The starting design is an antibody Fv, modelled with its heavy chain (HC) against a strand and a helix of the target and its light chain (LC) mostly along the earlier turns of that helical stretch. The target is a host attachment protein from a Hyphomicrobiaceae bacterium, or possibly one domain of it. Every structure here, and every rise, fall or standstill in binding, is a computed estimate rather than a measurement.

Target: MKLGANMWIAVLDGAKGLVLVNEGTALEPRLVVRQSFSQDNPPTREQGSDRPGRMNDAVGRHKSSMEAPDLHQRAEDEFVSGIVGELEGAAAKGAFDKIVLVAPPVALGTIRKEIGRALQDKIVKEIAADYVKLPVSEIGKAVERALEG

Starting design: VH: EVQLQESGPSLVKPSQTLSLTCSVTGDLVFNNPWSWIRKFPGNKLEYMGYIGFLGGTYYHPSLKSRISITRDTSKNQHYLQLSSVTTEDTATYYCANGYLSYWGEGTLVTVSA VL: DIVLTQSPATLSVTPGDSVSLSCRASQSVDFKLHWYQQKSHESPRLLIKYIALPESGIPSRFSGSGSGTDFTLSINSVETEDFGMYFCQQGQSKPFTFGGGTKLEIK

Here is the predicted structure of the unmutated complex.
Amino acid sequence: MKLGANMWIAVLDGAKGLVLVNEGTALEPRLVVRQSFSQDNPPTREQGSDRPGRMNDAVGRHKSSMEAPDLHQRAEDEFVSGIVGELEGAAAKGAFDKIVLVAPPVALGTIRKEIGRALQDKIVKEIAADYVKLPVSEIGKAVERALEG
Amino acid sequence: EVQLQESGPSLVKPSQTLSLTCSVTGDLVFNNPWSWIRKFPGNKLEYMGYIGFLGGTYYHPSLKSRISITRDTSKNQHYLQLSSVTTEDTATYYCANGYLSYWGEGTLVTVSA
Amino acid sequence: DIVLTQSPATLSVTPGDSVSLSCRASQSVDFKLHWYQQKSHESPRLLIKYIALPESGIPSRFSGSGSGTDFTLSINSVETEDFGMYFCQQGQSKPFTFGGGTKLEIK
């Protein structure tokens, strides 16, 4: 299968994402950013300034229902779930016919748990990688290779 | 730095349509879901609805017949329309991103004859 | 709809006191419980997201805890700038809802 005209590529991780569309042809692809996404994650400086080292050292610290690292991961999973919900709605409305998903293994796991039929029926390939920071051209090459095999 | 600013009329007559604009600087309307929230007299907050990354909308069920949230990426703005207003719609209206981490300054709208 | 009940309605304290603000949900909101501060004549400000994750730039004296239906915002050594309204908000079930607020005021 080739990277066809009007095919969508969703590239995401727990903090950022892109939707690319091929506005060219299969022989001469032209990937355009249709959408980008981000969420606010605590910066390393902020983590350090409010790091609960005191909380870990304090006698009588009570365990919350979740430790801070677990909550951070769940917040990332929630971001991925939100994007999947948006893609599901777009698929149901016929915004695209075919889509490639590119996400790290953890995010793909979240996608598989949340995905509905409308989106599932239109996924032509899943690529287990974090390509959010790559140039669009490199994403395009990786998707073309994956579609050929 | 992201800044949100509401604009529109401060006084609206009953049965008219309330129309508000949220202007975004320091980020793109394209990059976020966008929400509207209102605060009634007496400090009661109500989440009104949002427009998502790909243009899908959600509206509070009590408002669903009267509310519209839209966006214009070329103007870097998103909008609230609330039709058939009554005095019970008197509130301070805020725009925010969908994660409620950035809020506008708020605009008081009074619905009065 | 999920009702969030905040208590106390008003909390009068002296700067330097440590306080806890309660938020109880009528049904589980899992981990999707968030806290906001609103000072007089200002917009709400996100303090703590997902029970216990501080927003960027929030002083370390603010912390959150809880699970399921019972949540607490703690302020260790209240400063004069902390007086105002505090709201909890749930993102688990639509419609998303806010608590009625706790007013933190100077004694």
């Amino acid at each position: 299968m080739k990277l066809g005209a009007n095919m969508w590529i969703a590239v995401l991780d727990g903090a950022k994402g892109l939707v690319l569309v091929n506005e060219g042809t299969a022989l001469e692809p032209r990937l355009v950013v249709r959408q980008s996404f981000s969420q606010d994650n605590p910066p390393t400086r902020e983590q350090g300034s409010d790091r609960p080292g005191r909380m870990n050292d304090a006698v009588g610290r009570h365990k919350s229902s979740m430790e801070a690292p677990d909550l951070h991961q769940r917040a990332e999973d929630e971001f991925v779930s939100g994007i999947v919900g948006e893609l599901e709605g777009a698929a149901a409305k016929g915004a695209f016919d075919k889509i490639v998903l590119v996400a790290p293994p953890v995010a793909l796991g979240t996608i598989r748990k949340e995905i509905g039929r409308a989106l599932q029926d239109k996924i032509v390939k899943e690529i287990a990688a974090d390509y959010v920071k790559l140039p669009v051209s490199e994403i395009g090459k990786a998707v073309e290779r994956a579609l050929e095999g | 730095e992201v800044q949100l600013q509401e604009s529109g009329p401060s006084l609206v007559k009953p049965s008219q349509t309330l129309s508000l604009t949220c202007s975004v600087t320091g980020d793109l309307v394209f990059n976020n879901p966008w929400s509207w929230i209102r605060k009634f007299p007496g400090n009661k907050l109500e989440y009104m609805g949002y427009i998502g990354f790909l243009g899908g909308t959600y509206y509070h069920p009590s408002l669903k017949s009267r509310i519209s949230i839209t966006r214009d990426t070329s103007k870097n703005q998103h909008y609230l329309q609330l039709s058939s207003v009554t005095t019970e719609d008197t509130a301070t209206y805020y725009c925010a991103n969908g994660y409620l981490s950035y809020w506008g300054e708020g605009t008081l709208v009074t619905v009065s004859a | 709809d999920i009702v969030l009940t905040q208590s106390p309605a008003t909390l009068s304290v002296t700067p330097g006191d440590s306080v806890s603000l309660s938020c109880r949900a009528s049904q589980s909101v899992d981990f999707k419980l968030h806290w906001y501060q609103q000072k007089s004549h200002e917009s709400p400000r996100l303090l703590i997201k997902y029970i216990a994750l501080p927003e960027s730039g929030i002083p370390s004296r603010f912390s959150g805890s809880g699970s399921g239906t019972d949540f607490t915002l703690s302020i260790n050594s209240v400063e004069t700038e902390d007086f105002g309204m505090y709201f909890c908000q749930q993102g688990q079930s639509k419609p998303f809802t806010f608590g009625g607020g706790t007013k933190l005021e100077i004694k």

Numbering is sequential along each chain, and residues without HC or LC belong to the target. HC F30 and HC N31 lie along the strand at R34 to S36. HC F53 rests against F37, HC L54 reaches W8 and L87, and both make backbone hydrogen bonds to E86. Nonpolar LC side chains gather around L71, while LC D30 and LC K32 form salt bridges with R74 and E78.

True or false: HC Y99H with LC D30Y and LC K49T weakens predicted binding. True, it becomes weaker. HC Y99 lay against Q39 and F79, LC D30 paired with R74, and LC K49 hydrogen-bonded to the backbone of D40. None of their replacements keeps a steady contact, so any of these losses could matter.

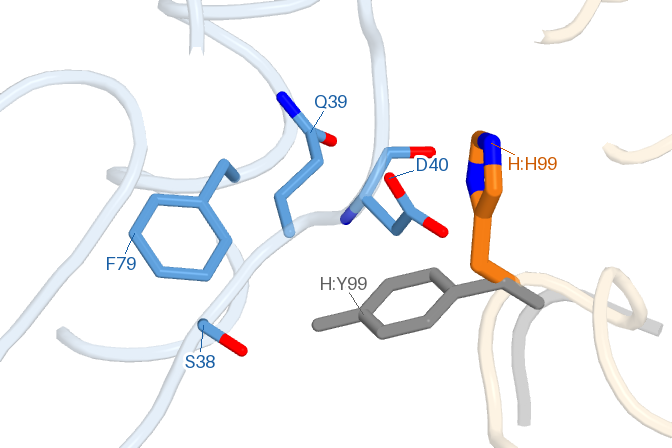
HC Y99H near Q39, D40 and F79, with the old side chain gray, the new one orange and target residues blue. Each close-up shows one of several predicted models, with close polar atoms joined by dashes; the text follows the consensus of the predictions, so the two can differ.

Do HC Y99L and LC K32E help or harm the starting design? They harm its predicted binding badly, and the mutant cannot be placed reliably on the target. LC K32E would set an acid beside E78 where a salt bridge was, so repulsion is plausible, though losing the tyrosine against Q39 and F79 may also count.

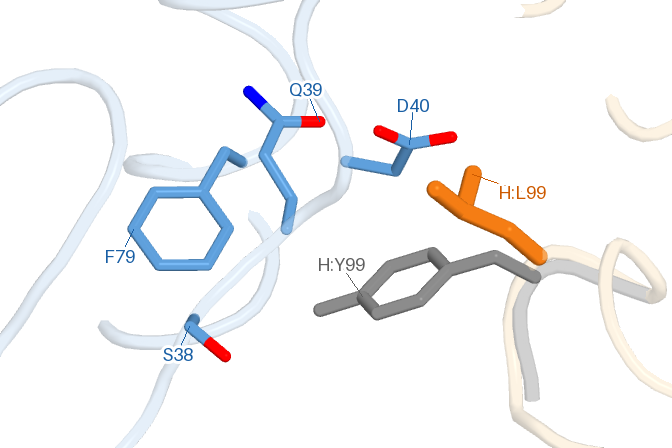
HC Y99L, laid onto the earlier pose, near Q39, D40 and F79.

Do LC K32R, LC E55T and LC S56D compromise binding? No, predicted binding is about the same, and the start remains the best design so far. Arginine preserves the salt bridge to E78, threonine removes a negative charge near D40, and the new aspartate only grazes P42. The binder shifts and HC N31 loses its hydrogen bond to S36, so gains and losses may cancel.

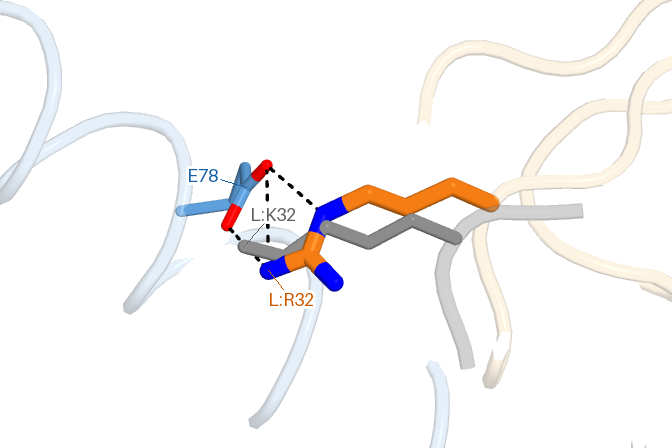
LC K32R beside E78.

Up, down or flat: predicted binding after HC F53E and HC L54G? Far down, with no dependable model of the complex. The old side chains covered a largely hydrophobic patch including W8, F37 and L87. Glycine has no side chain to cover it with, and glutamate would bring a like charge toward E86, so both swaps are suspect.

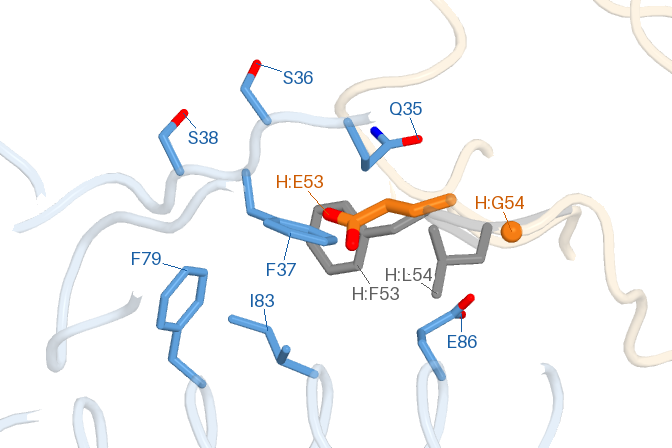
HC F53E and HC L54G, laid onto the earlier pose, near Q35, F37, I83 and E86.

Judge the mutant with HC F30R, HC G56F and LC Y50T: does predicted binding drop? Yes, steeply, and its position on the target is uncertain. Arginine would approach the positive R34, phenylalanine might crowd E86 and K93, and threonine is probably too short to replace the ring against A75 and E78. These possible costs cannot be separated.

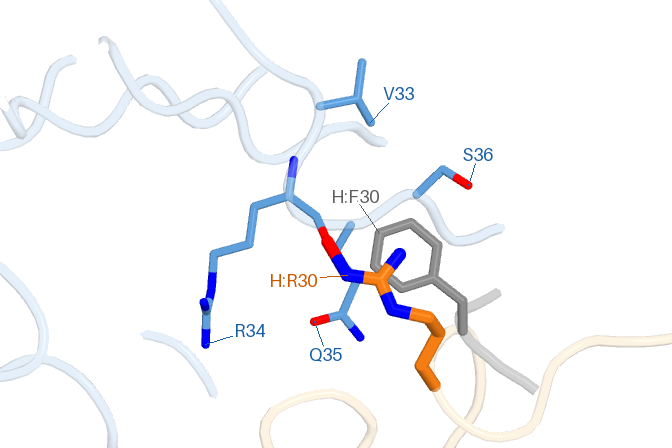
HC F30R beside R34, Q35 and S36.

True or false: HC F53V with LC F31G makes a weaker predicted binder. True, much weaker, again without a trustworthy placement. Each chain gives up an aromatic ring, one against F37 and the other against L71 and R74. The smaller replacements probably leave those surfaces poorly covered, though neither swap is tested alone.

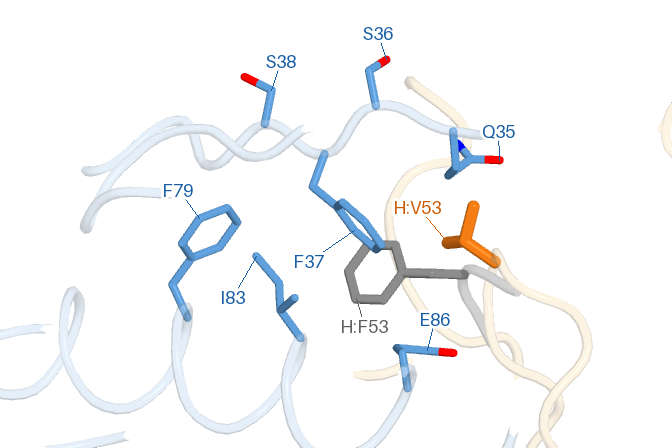
HC F53V near Q35, F37, I83 and E86.

Plainly, do HC G56S and LC E55N help or harm? They help predicted binding, and this mutant replaces the start as the best design so far. Where glycine only brushed the helix, serine hydrogen-bonds to E86. Asparagine removes the acid next to D40, presumably easing repulsion, although removing that charge in the mutant carrying LC E55T brought no net gain. The binder also moves, taking HC F30 from R34 and Q35 to S38.

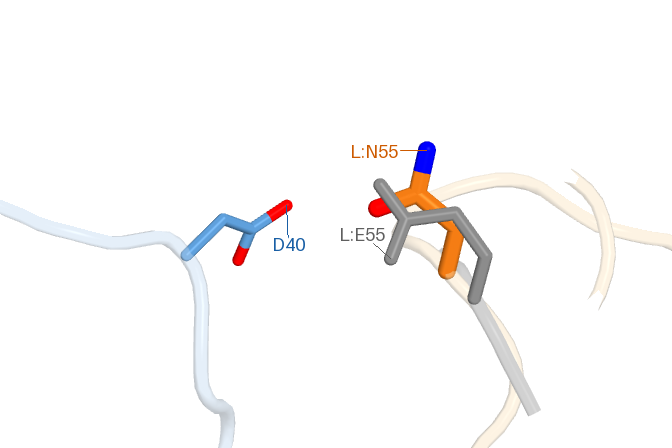
LC E55N near D40.

Does adding HC F30L, HC N32R and LC G91R compromise binding? It doesn't; predicted binding strengthens, and all three swaps carry forward. HC N32 scarcely reached S38, whereas the longer, positive arginine forms a salt bridge with D40. As the binder resettles, HC L30 lies against Q35 and makes a backbone hydrogen bond to it, and HC N31 bonds to the backbone of S36. LC R91 has no lasting target contact, so its share is unclear.

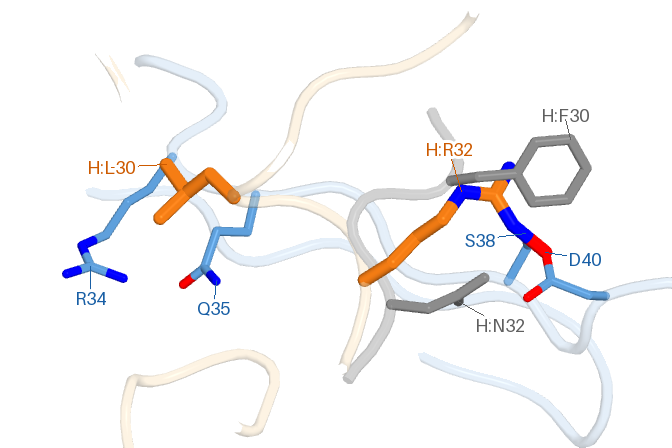
HC F30L and HC N32R near Q35, S38 and D40, with the old binder laid onto the new pose.

Up, down or flat: predicted binding after HC N97R, LC D30K and LC L53F? Down from the best design so far. HC N97 already hydrogen-bonded to D40, and its replacement gains a salt bridge there while HC R32 loses one. LC D30K gives up the pairing with R74, and LC L53F trades H72 for D70 and R74 while keeping L71. The bond from HC S56 to E86 also goes, so the new contacts apparently fail to repay the losses.

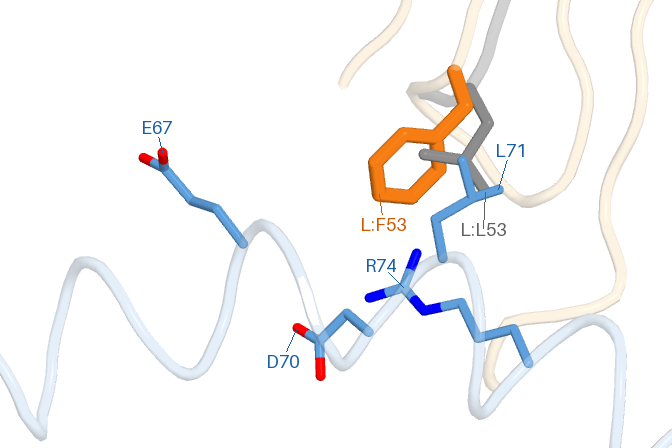
LC L53F near D70, L71 and R74, with the old binder laid onto the new pose.

Judge HC N31S together with HC S101A and LC P54S: does predicted binding drop? Yes, it drops. HC N31 held the backbone of S36, but the shorter serine merely skims S38. The other two positions had little or no contact to lose. The binder shifts, parting HC L30 from Q35 and HC R32 from D40, which may explain the decline despite new contacts with S38 and F79.

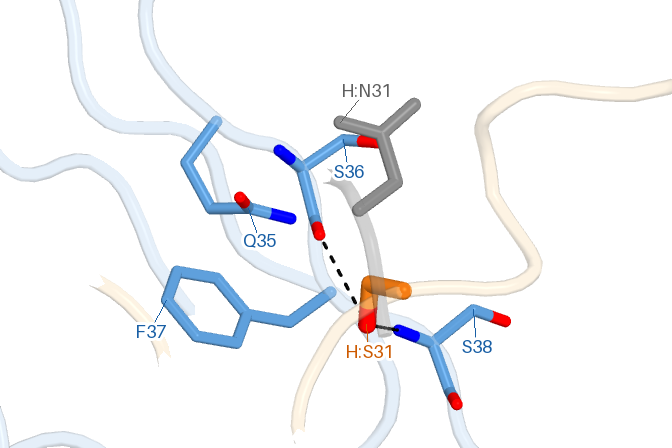
HC N31S beside Q35, S36, F37 and S38.

True or false: HC L30M with LC L53F weakens predicted binding. True, and by a lot. Methionine keeps the leucine's contacts with Q35, while phenylalanine keeps L71 but loses H72, and HC N31 loses its bond to S36. These modest changes do not explain so large a fall. Both mutants carrying LC L53F fare worse, which hints that a ring fits poorly there.

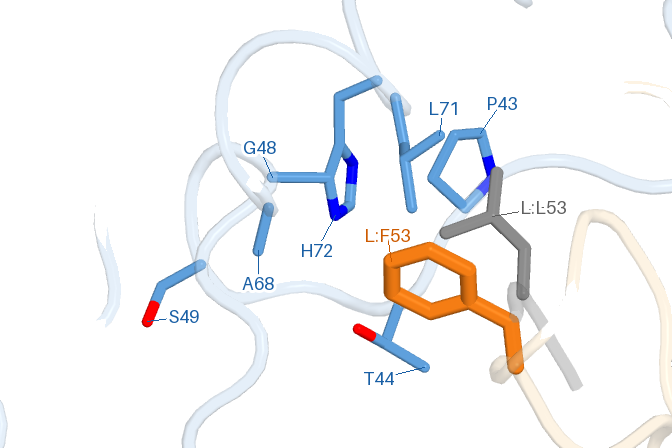
LC L53F near A68, L71 and H72.

Do HC N31I, HC Y102I and LC S56N help or harm? They harm predicted binding. HC I31 makes a backbone-to-backbone bond with S36, but its side chain cannot hydrogen-bond. HC Y102I loses the contact with D40, and LC S56N a faint one with N41. As in the mutant carrying HC N31S, HC L30 leaves Q35 and the HC R32 salt bridge breaks, suggesting that HC N31 helps hold this loop in place.

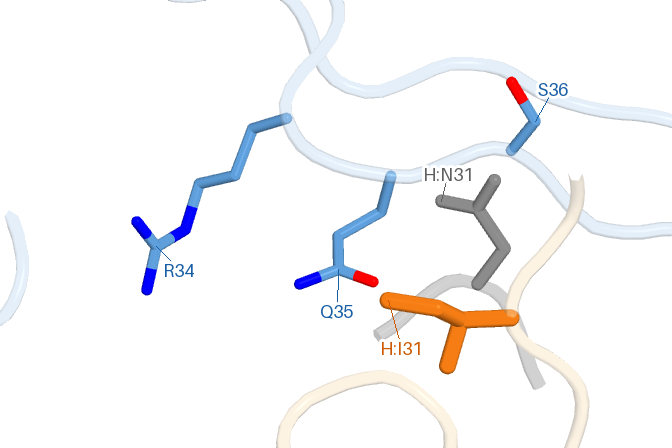
HC N31I beside R34, Q35 and S36.

Do HC L30N, LC K49S and LC L53N compromise binding? Yes, the predicted loss is large. HC N30 hardly meets Q35, and LC N53 keeps H72 but lets go of L71. Asparagine is about the size of leucine but polar, so the loss of nonpolar contact is a likely cause. LC S49 hydrogen-bonds to N41, which the lysine leaned on, without rescuing the mutant.

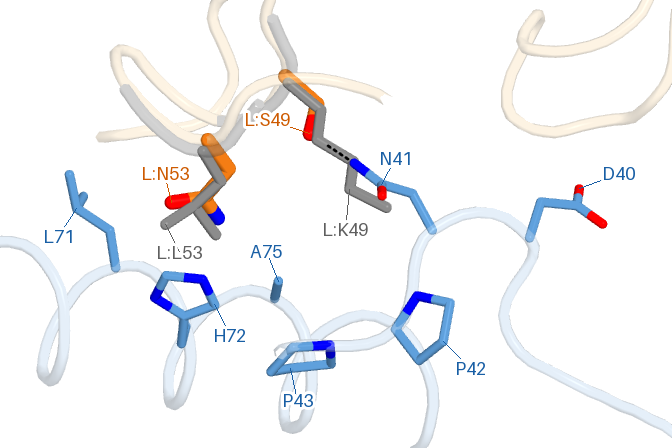
LC L53N and LC K49S near N41, L71 and H72.

Up, down or flat: predicted binding after HC F53L, HC T57L and LC L53I? Up, and these swaps are kept. HC L53 retains the phenylalanine's contacts with F37 and E86 and its backbone hydrogen bonds. LC I53 still touches L71 and H72, and HC position 57 has no steady contact before or after. A better fit of shapes is possible, but the contacts do not explain the gain.

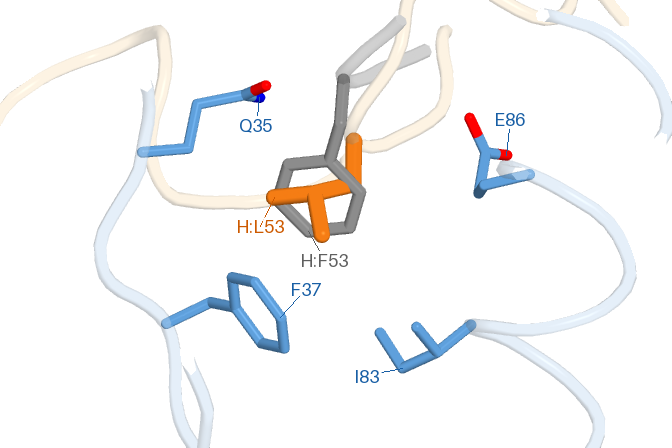
HC F53L near Q35, F37, I83 and E86.

This mutant is the best overall, predicted to bind far better than the start. It carries HC F30L, HC N32R, HC F53L, HC G56S and HC T57L, with LC L53I, LC E55N and LC G91R.

Final design: VH: EVQLQESGPSLVKPSQTLSLTCSVTGDLVLNRPWSWIRKFPGNKLEYMGYIGLLGSLYYHPSLKSRISITRDTSKNQHYLQLSSVTTEDTATYYCANGYLSYWGEGTLVTVSA VL: DIVLTQSPATLSVTPGDSVSLSCRASQSVDFKLHWYQQKSHESPRLLIKYIAIPNSGIPSRFSGSGSGTDFTLSINSVETEDFGMYFCQQRQSKPFTFGGGTKLEIK

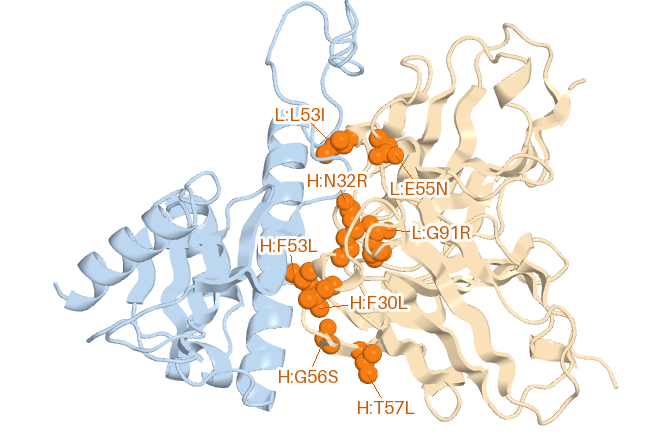
The whole final complex, with the target pale blue, the binder pale orange and side chains that differ from the start as orange spheres.

Since every mutant combines swaps, the preferences at single positions are inferences. The predictions favor hydrophobic cover in two places: leucines at HC 53 and HC 54 over F37, W8 and L87, and LC F31, LC I51 and a branched nonpolar side chain at LC 53 around L71, with LC Y50 against A75. Along the strand, they favor leucine at HC 30 against Q35 and asparagine at HC 31 bonding to S36.

Around these patches, they favor complementary polar groups: arginine at HC 32 for D40, a neutral residue at LC 55, an acid at LC 30 for R74, lysine or arginine at LC 32 for E78, and a small hydrogen-bond donor at HC 56 for E86. They disfavor like charges facing each other, glycine or polar side chains in place of the hydrophobic contacts, replacing HC N31, and probably a bulky ring at LC 53.